Student: The target is an isochorismatase from Actinomycetes, and the site is a patch of helices and loops. The binder is a nanobody, with each chain numbered sequentially.

Target: MNSHEVIRTEVAQVLSLRPEEIGDDHNLADLGMTSMELMGLVNRWRKRGLRVSFDTLVEKPTLAAWVDHLEAVS

Starting nanobody: QVQLVQSGGGLVQAGGSLRLSCAASVRISSSTLMGWYRQAPGKQRELVADILGGFLTNYADSGKGRFTISRDNAKNTVYLQMNRLKPEDTAVYYCHALDLEDPEFNAWGQGTQVTVSS

In silico complex, binder last:
Amino acid sequence: MNSHEVIRTEVAQVLSLRPEEIGDDHNLADLGMTSMELMGLVNRWRKRGLRVSFDTLVEKPTLAAWVDHLEAVS
Amino acid sequence: QVQLVQSGGGLVQAGGSLRLSCAASVRISSSTLMGWYRQAPGKQRELVADILGGFLTNYADSGKGRFTISRDNAKNTVYLQMNRLKPEDTAVYYCHALDLEDPEFNAWGQGTQVTVSS
Repeated sequence: MNSHEVIRTEVAQVLSLRPEEIGDDHNLADLGMTSMELMGLVNRWRKRGLRVSFDTLVEKPTLAAWVDHLEAVS
Repeated sequence: QVQLVQSGGGLVQAGGSLRLSCAASVRISSSTLMGWYRQAPGKQRELVADILGGFLTNYADSGKGRFTISRDNAKNTVYLQMNRLKPEDTAVYYCHALDLEDPEFNAWGQGTQVTVSS
């Protein structure tokens, strides 16, 4: 469930964007992600058993970096 | 023990501006959620704005478009810029820090009065 396209779709959903509007290297804060939306995504991922790190996501806020992190903590 | 020291605030005419500051006694990290809350007499404390990682913000509707939260990680300080102030913004403003990875890192500032006269 942690494929690149699944994660893109989840991120797109919280941003109210189409998945194709999110490039791998776009800064997600520039696309409008809020602190509340990030906390919601992390909660969802942690409920699936992923050991998600806020520090890691915030330090490099791109889809590519988030996918890498989520795959590493699966 | 995390301590938050607030500065700024005071009396200002409607339409004016104020900048609130809140300095943490220890290093704040990317997982530290910093925020501003306010409490008017007879009302519950309410969120005004918060910020995570220096750029992930959230604003309550009451100040959206007028208030800007920002953070200087080198100074362990968060700021609230308040423009076009209205009498209904009159309240005690509190700084809050919560580390999302360390629940013992949870602190409130002492509060500062903001009074907006018409």

How do they meet?

Tutor: The structures and binding changes here are computed predictions, not experimental observations. The nanobody's CDR1 loop reaches target Asp55 and Met39, CDR2 lies across target Ser35, Leu38 and Val58, and CDR3 meets target Arg46 and Phe54. Each variant is made from and compared with the best design so far, the template.

Student: What does leucine 52 to phenylalanine do in CDR2?

Tutor: It comes out far behind in the prediction. Leu52 rests against target Phe54 and Val58, whereas the variant has no reliable placement on the target. Both side chains are hydrophobic, so the ring's shape may be the difficulty.

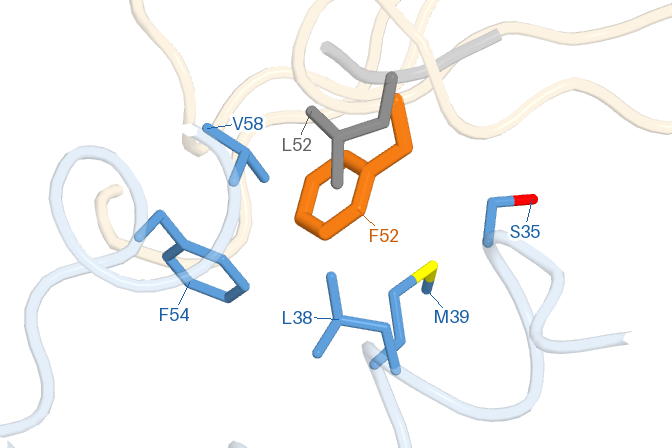
Leucine 52 to phenylalanine, with the old side chain gray, the new one orange, and target Leu38, Phe54 and Val58 among the blue residues. In every panel, a dashed line is a polar contact in that particular model; the description keeps to bonds found in a majority of the models.

Student: And leucine 33 to threonine, in CDR1?

Tutor: The prediction puts it far behind. Leu33 touches target Met39, and with threonine the complex is uncertain. A shorter, polar side chain may cover methionine poorly.

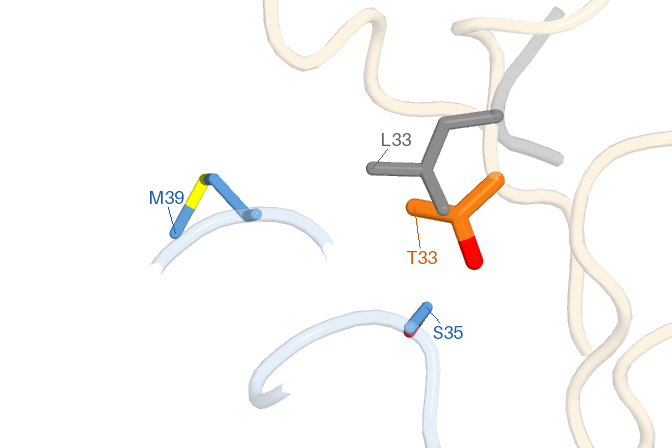
Leucine 33 to threonine, beside target Ser35 and Met39.

Student: What about serine 30 to threonine in CDR1, with leucine 100 to phenylalanine in CDR3?

Tutor: That pair comes out behind in the prediction. Ser30 lies against target Asp55 and Val58, while Thr30 hydrogen bonds to that aspartate. Phe100 keeps leucine's contacts with target Met39 and Phe54. Elsewhere, binder Leu33 leaves target Met39 and binder Asp50 loses its hydrogen bond to target Ser35, suggesting a shifted fit that either substitution could cause.

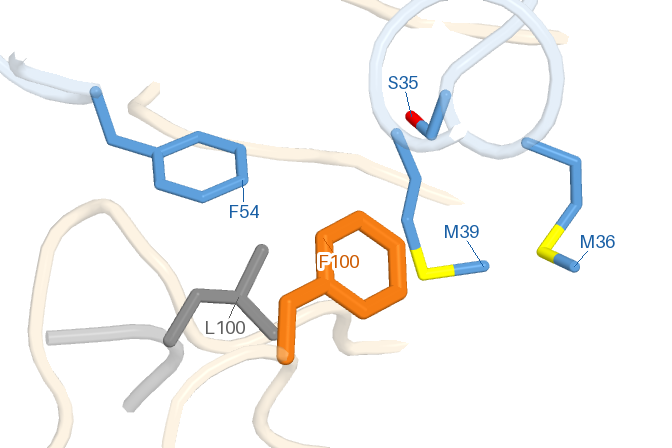
Leucine 100 to phenylalanine, near target Met39 and Phe54.

Student: How does glutamate 101 to glutamine fare, in CDR3?

Tutor: It falls behind in the prediction. Glu101 forms a salt bridge with target Arg46 and a hydrogen bond to the backbone of target Phe54. Glutamine keeps that hydrogen bond and adds others to target Ser53 and Asp55, but loses the bridge. The charge seems worth more than the added bonds.

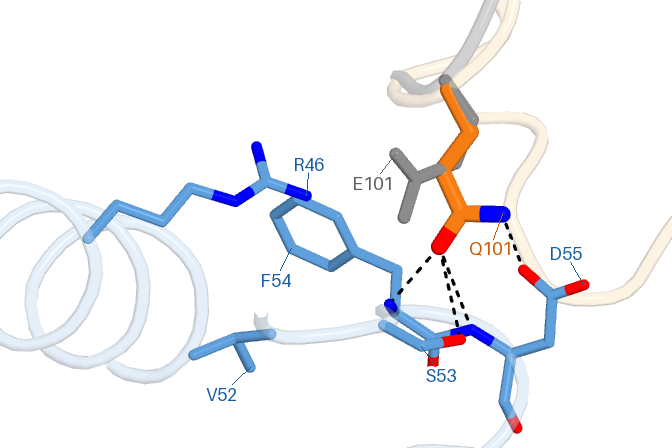
Glutamate 101 to glutamine, with target Arg46, Ser53, Phe54 and Asp55.

Student: Suppose leucine 33 to tryptophan comes with leucine 52 to glutamine?

Tutor: The variant lands far behind in the prediction. The leucines cover target Met39, Phe54 and Val58, and their replacements yield no dependable arrangement. Bulk at 33, polarity at 52, or both could be responsible.

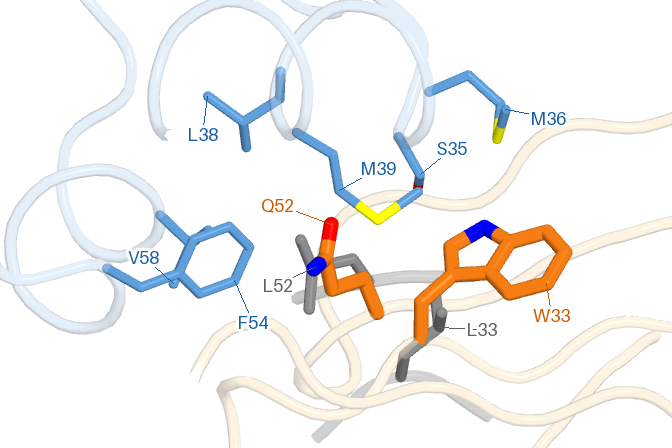
Leucine 33 to tryptophan and leucine 52 to glutamine, near target Met39, Phe54 and Val58.

Student: What of leucine 100 to tryptophan?

Tutor: It comes out far behind in the prediction. Leu100 sits against target Met39 and Phe54, but the tryptophan variant cannot be placed with confidence. A double ring may fit that surface poorly.

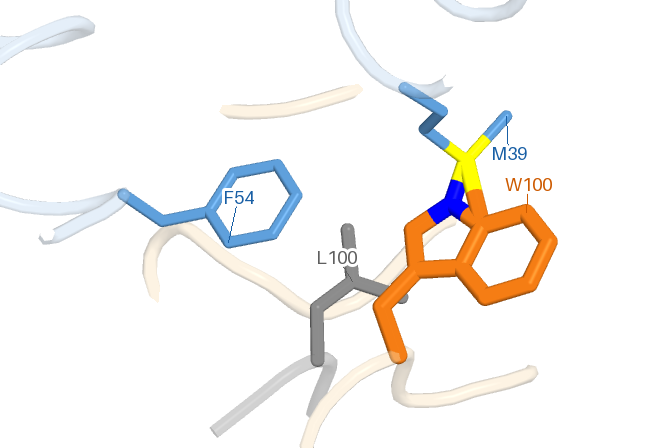
Leucine 100 to tryptophan, beside target Met39 and Phe54.

Student: And threonine 32 to valine in CDR1, with phenylalanine 55 to leucine in CDR2?

Tutor: This variant comes out ahead in the prediction and becomes the template. Neither residue at 32 touches the target steadily. Phe55 lies on target Ala29, Val58 and Pro61, while Leu55 only grazes target Asn27 and Ala29. The thinner contacts do not explain the gain, and neither substitution can be credited alone.

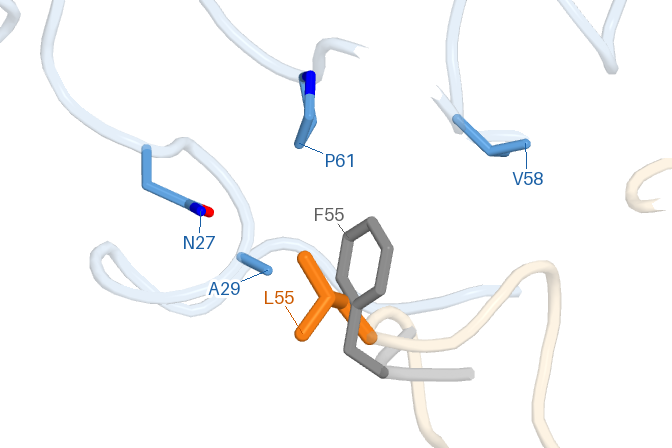
Phenylalanine 55 to leucine, with target Asn27, Ala29, Val58 and Pro61.

Student: Next door in CDR2, what does leucine 56 to phenylalanine do?

Tutor: It moves far ahead in the prediction and is carried forward. Leu56 touches target Met33, Thr34, Ser35 and Leu38. Phe56 keeps most of that and extends to target Ala29, Val58, Pro61 and Trp66, so the ring probably fills a hydrophobic hollow that leucine leaves partly empty. Binder Ser30 also gains a hydrogen bond to target Glu59, and binder Leu52 reaches target Leu38.

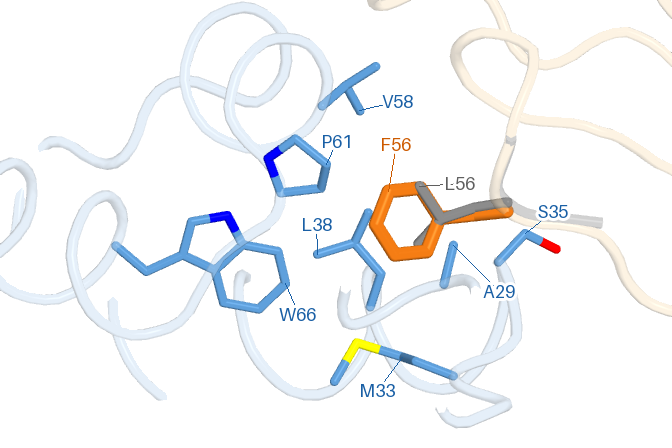
Leucine 56 to phenylalanine, among target Ala29, Met33, Leu38, Val58, Pro61 and Trp66.

Student: How about asparagine 58 to serine, also in CDR2?

Tutor: It comes out about level in the prediction, so the template keeps asparagine. Binder Asn58 leans on target Met36, whereas serine hydrogen bonds to target Ser35 and the Met36 backbone. Polar groups give up water to form such bonds, which may make this an even trade.

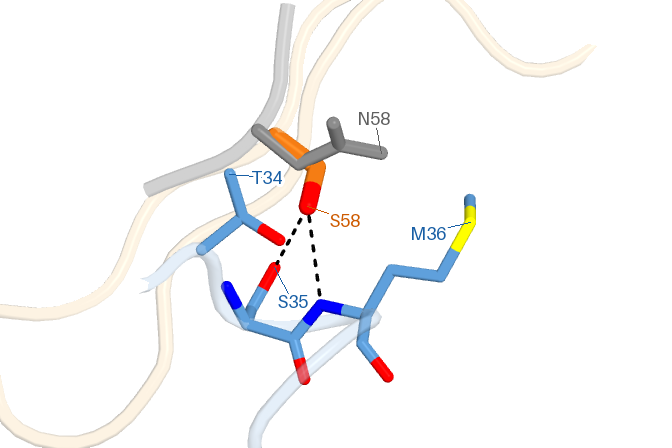
Asparagine 58 to serine, beside target Thr34, Ser35 and Met36.

Student: What happens with leucine 52 to tyrosine?

Tutor: In the prediction it ends up far behind. Tyrosine touches target Leu38, Phe54 and Val58 just as leucine does, though binder Ser30 loses its bond to target Glu59. The contacts explain little of so large a drop, but together with the phenylalanine result, it suggests that rings suit position 52 poorly.

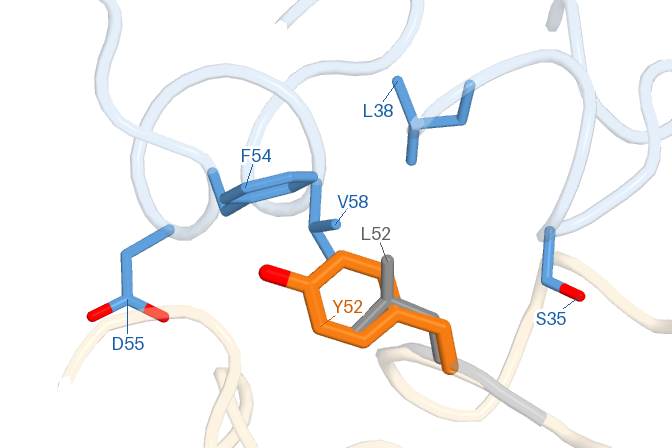
Leucine 52 to tyrosine, with target Leu38, Phe54 and Val58.

Student: And aspartate 50 to leucine with phenylalanine 56 to asparagine, both in CDR2?

Tutor: Together they come out far behind in the prediction. Leucine cannot reproduce Asp50's hydrogen bond to target Ser35, and asparagine lacks the ring that covers target Leu38, Val58 and Pro61. Either loss could matter, and the new complex is too uncertain to read.

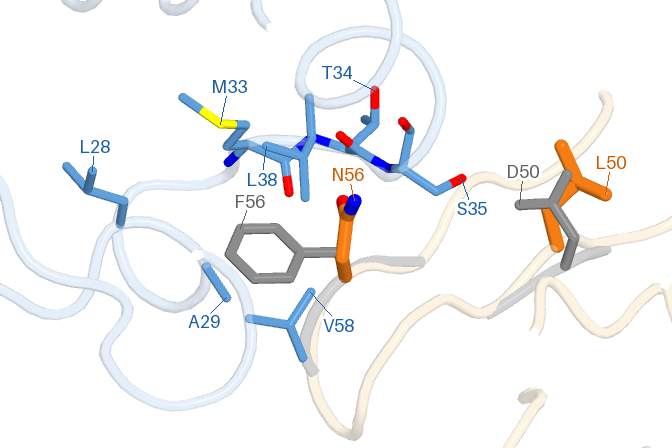
Aspartate 50 to leucine and phenylalanine 56 to asparagine, overlaid on the earlier design's pose near target Met33, Ser35 and Leu38.

Student: Where does glutamate 101 to valine come out?

Tutor: Behind the template, in the prediction. Glutamate's salt bridge to target Arg46 and its contacts with target Phe54 disappear, and valine finds no lasting partner. That fits a need for negative charge here.

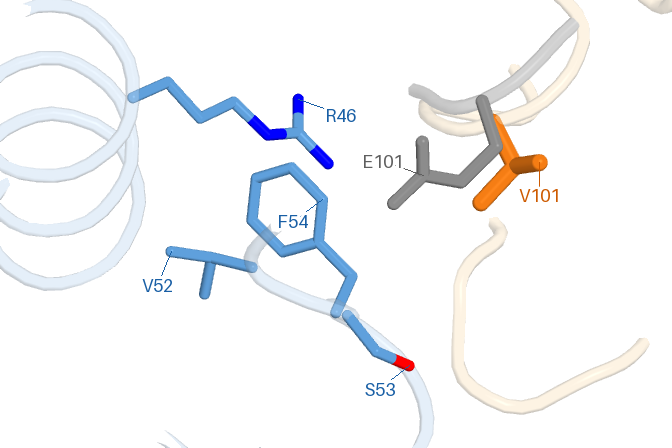
Glutamate 101 to valine, near target Arg46, Ser53 and Phe54.

Student: What about glycine 54 to glutamate in CDR2, with glutamate 101 to aspartate?

Tutor: The pair comes out ahead in the prediction, and both enter the template. Binder position 54 has no steady contact before or after. Asp101 retains the bridge to target Arg46 and the bond to the Phe54 backbone, adding hydrogen bonds to target Ser53 and the Asp55 backbone. The shorter acid may combine glutamate's charge with bonds like glutamine's, though its effect is not isolated.

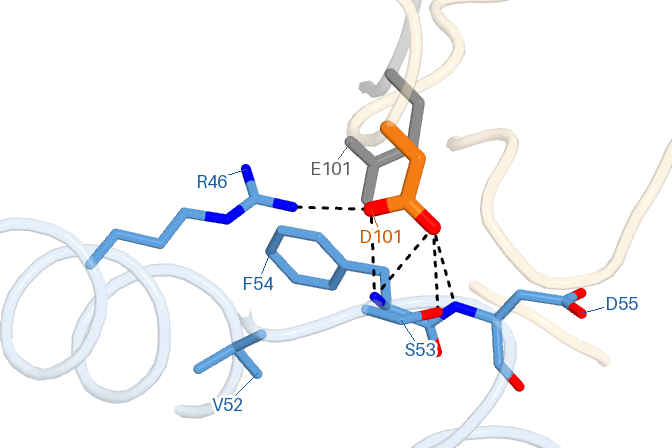
Glutamate 101 to aspartate, with target Arg46, Ser53, Phe54 and Asp55.

Student: How does glycine 53 to leucine in CDR2 fare with aspartate 101 to histidine?

Tutor: The prediction leaves it far behind. Gly53 only brushes target Val58, while Leu53 presses on target Leu38, Phe54 and Val58. His101 hydrogen bonds to target Arg46 but loses the salt bridge and the bonds to the target backbone. Lost charge, crowding at 53, or both may outweigh the added packing.

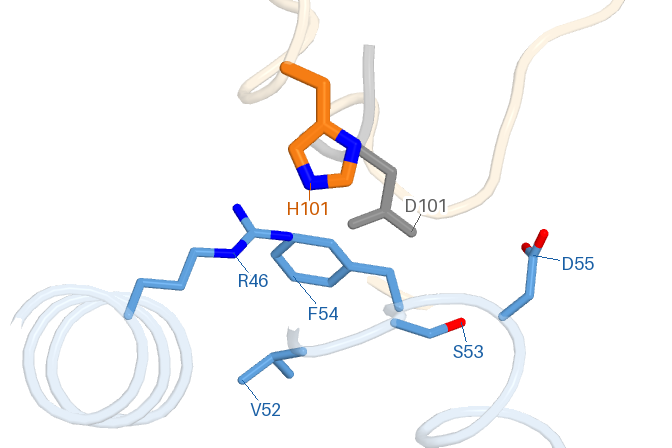
Aspartate 101 to histidine, beside target Arg46, Ser53 and Phe54.

Student: And phenylalanine 56 to glutamate with leucine 100 to phenylalanine?

Tutor: That variant comes out far behind in the prediction. Glu56 leaves the ring's hydrophobic partners, making only a backbone hydrogen bond with target Met33 and a contact with target Thr34. Phe100 adds target Val42 and Asn43 to leucine's contacts. A charge probably suits the hollow badly, but both substitutions may contribute.

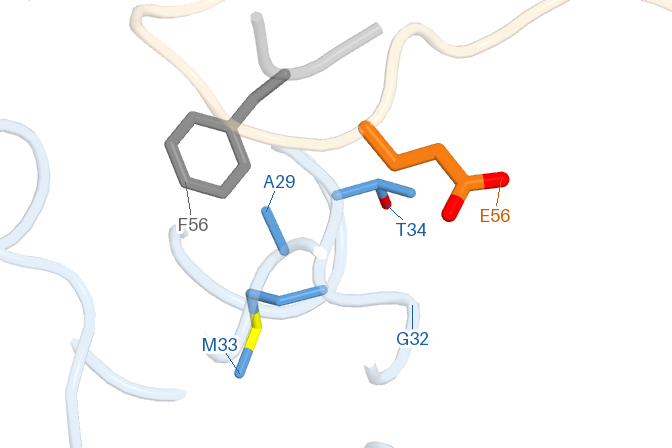
Phenylalanine 56 to glutamate, with the old binder overlaid on the new pose near target Ala29, Met33 and Thr34.

Student: What follows from leucine 100 to threonine with aspartate 101 to glutamine?

Tutor: They drop far behind in the prediction. Thr100 still touches target Phe54 but loses target Met39 and a backbone hydrogen bond to target Arg46. Gln101 also holds only Phe54, without the salt bridge. CDR3 appears to give up both hydrophobic cover and charge pairing.

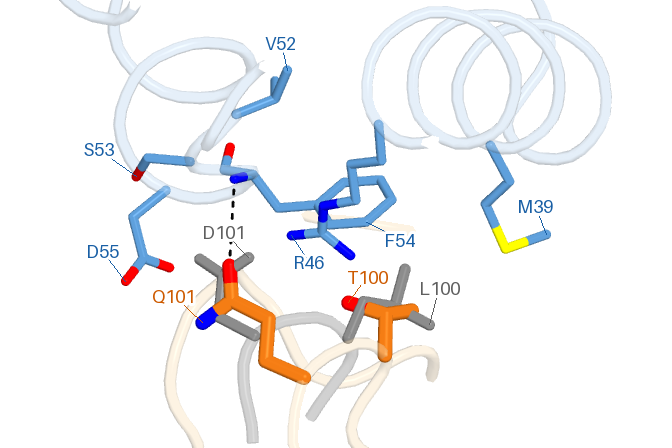
Leucine 100 to threonine and aspartate 101 to glutamine, near target Met39, Arg46 and Phe54.

Student: How about leucine 55 to methionine with leucine 100 to tyrosine?

Tutor: This one comes out behind in the prediction. Met55 keeps target Ala29 and adds target Asn27, while Tyr100 keeps target Met39 but loses target Phe54 and Arg46. That agrees with the other rings tried at 100, although methionine's share is unknown.

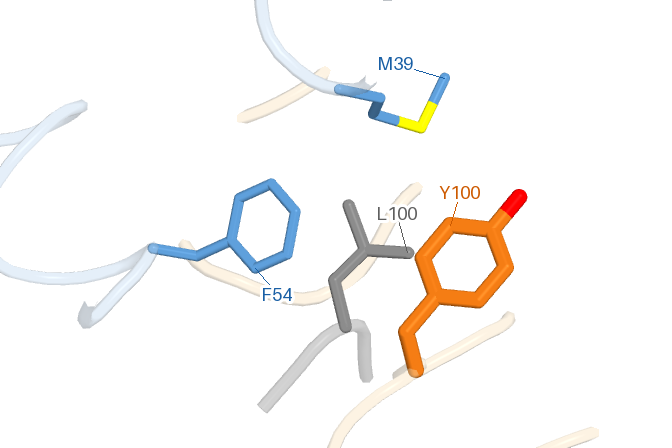
Leucine 100 to tyrosine, beside target Met39 and Phe54.

Student: And serine 31 to lysine with leucine 33 to phenylalanine, in CDR1?

Tutor: The prediction places them behind. Lys31 keeps serine's contacts with target Phe54 and Asp55 and adds a backbone hydrogen bond to the latter. Phe33 touches target Ser35 instead of Met39, and binder Ser30 loses contacts with target Asp55 and Val58. Either larger side chain may displace the loop.

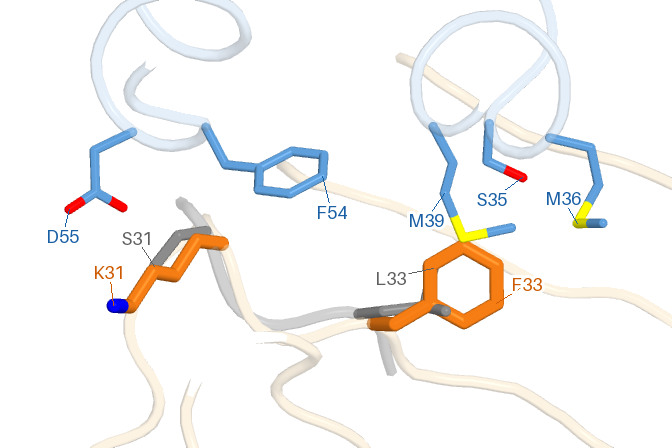
Serine 31 to lysine and leucine 33 to phenylalanine, with target Ser35, Met39, Phe54 and Asp55.

Student: Which design is best overall?

Tutor: The template carrying threonine 32 to valine, glycine 54 to glutamate, phenylalanine 55 to leucine, leucine 56 to phenylalanine and glutamate 101 to aspartate. It comes out far ahead of the start in the prediction, with a confidently modelled interface.

Its sequence: QVQLVQSGGGLVQAGGSLRLSCAASVRISSSVLMGWYRQAPGKQRELVADILGELFTNYADSGKGRFTISRDNAKNTVYLQMNRLKPEDTAVYYCHALDLDDPEFNAWGQGTQVTVSS

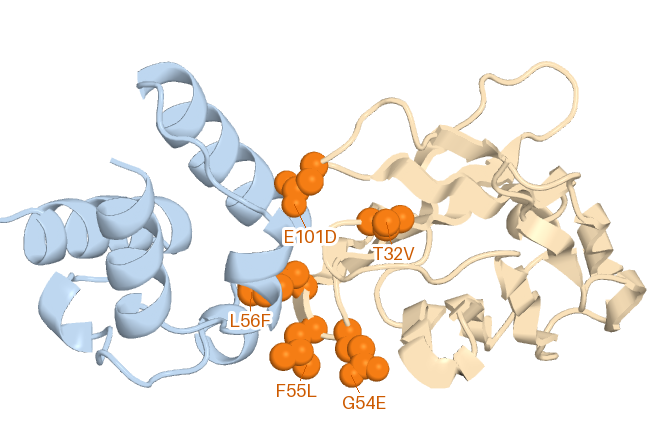
The whole final complex, with the target pale blue, the binder pale orange, and side chains that differ from the start as orange spheres.

Student: So what does this target want from a binder?

Tutor: The predictions favor phenylalanine at binder position 56, the clearest single gain, reaching target Ala29, Leu38, Val58 and Pro61. They favor an acid at binder position 101 to pair with target Arg46, with aspartate in the best design. Leucine is preferred at binder positions 33, 52 and 100, over the hydrophobic surface of target Met39, Phe54 and Val58. The best design also holds hydrogen bonds from binder Asp50 and the Thr57 backbone to target Ser35, and from binder Ser30 to target Asp55 and Glu59, though their separate worth is untested.

On the binder, the predictions argue against removing the charge at 101, replacing those leucines with rings or polar residues, and putting a polar residue at 56, although some of that evidence comes only from paired substitutions.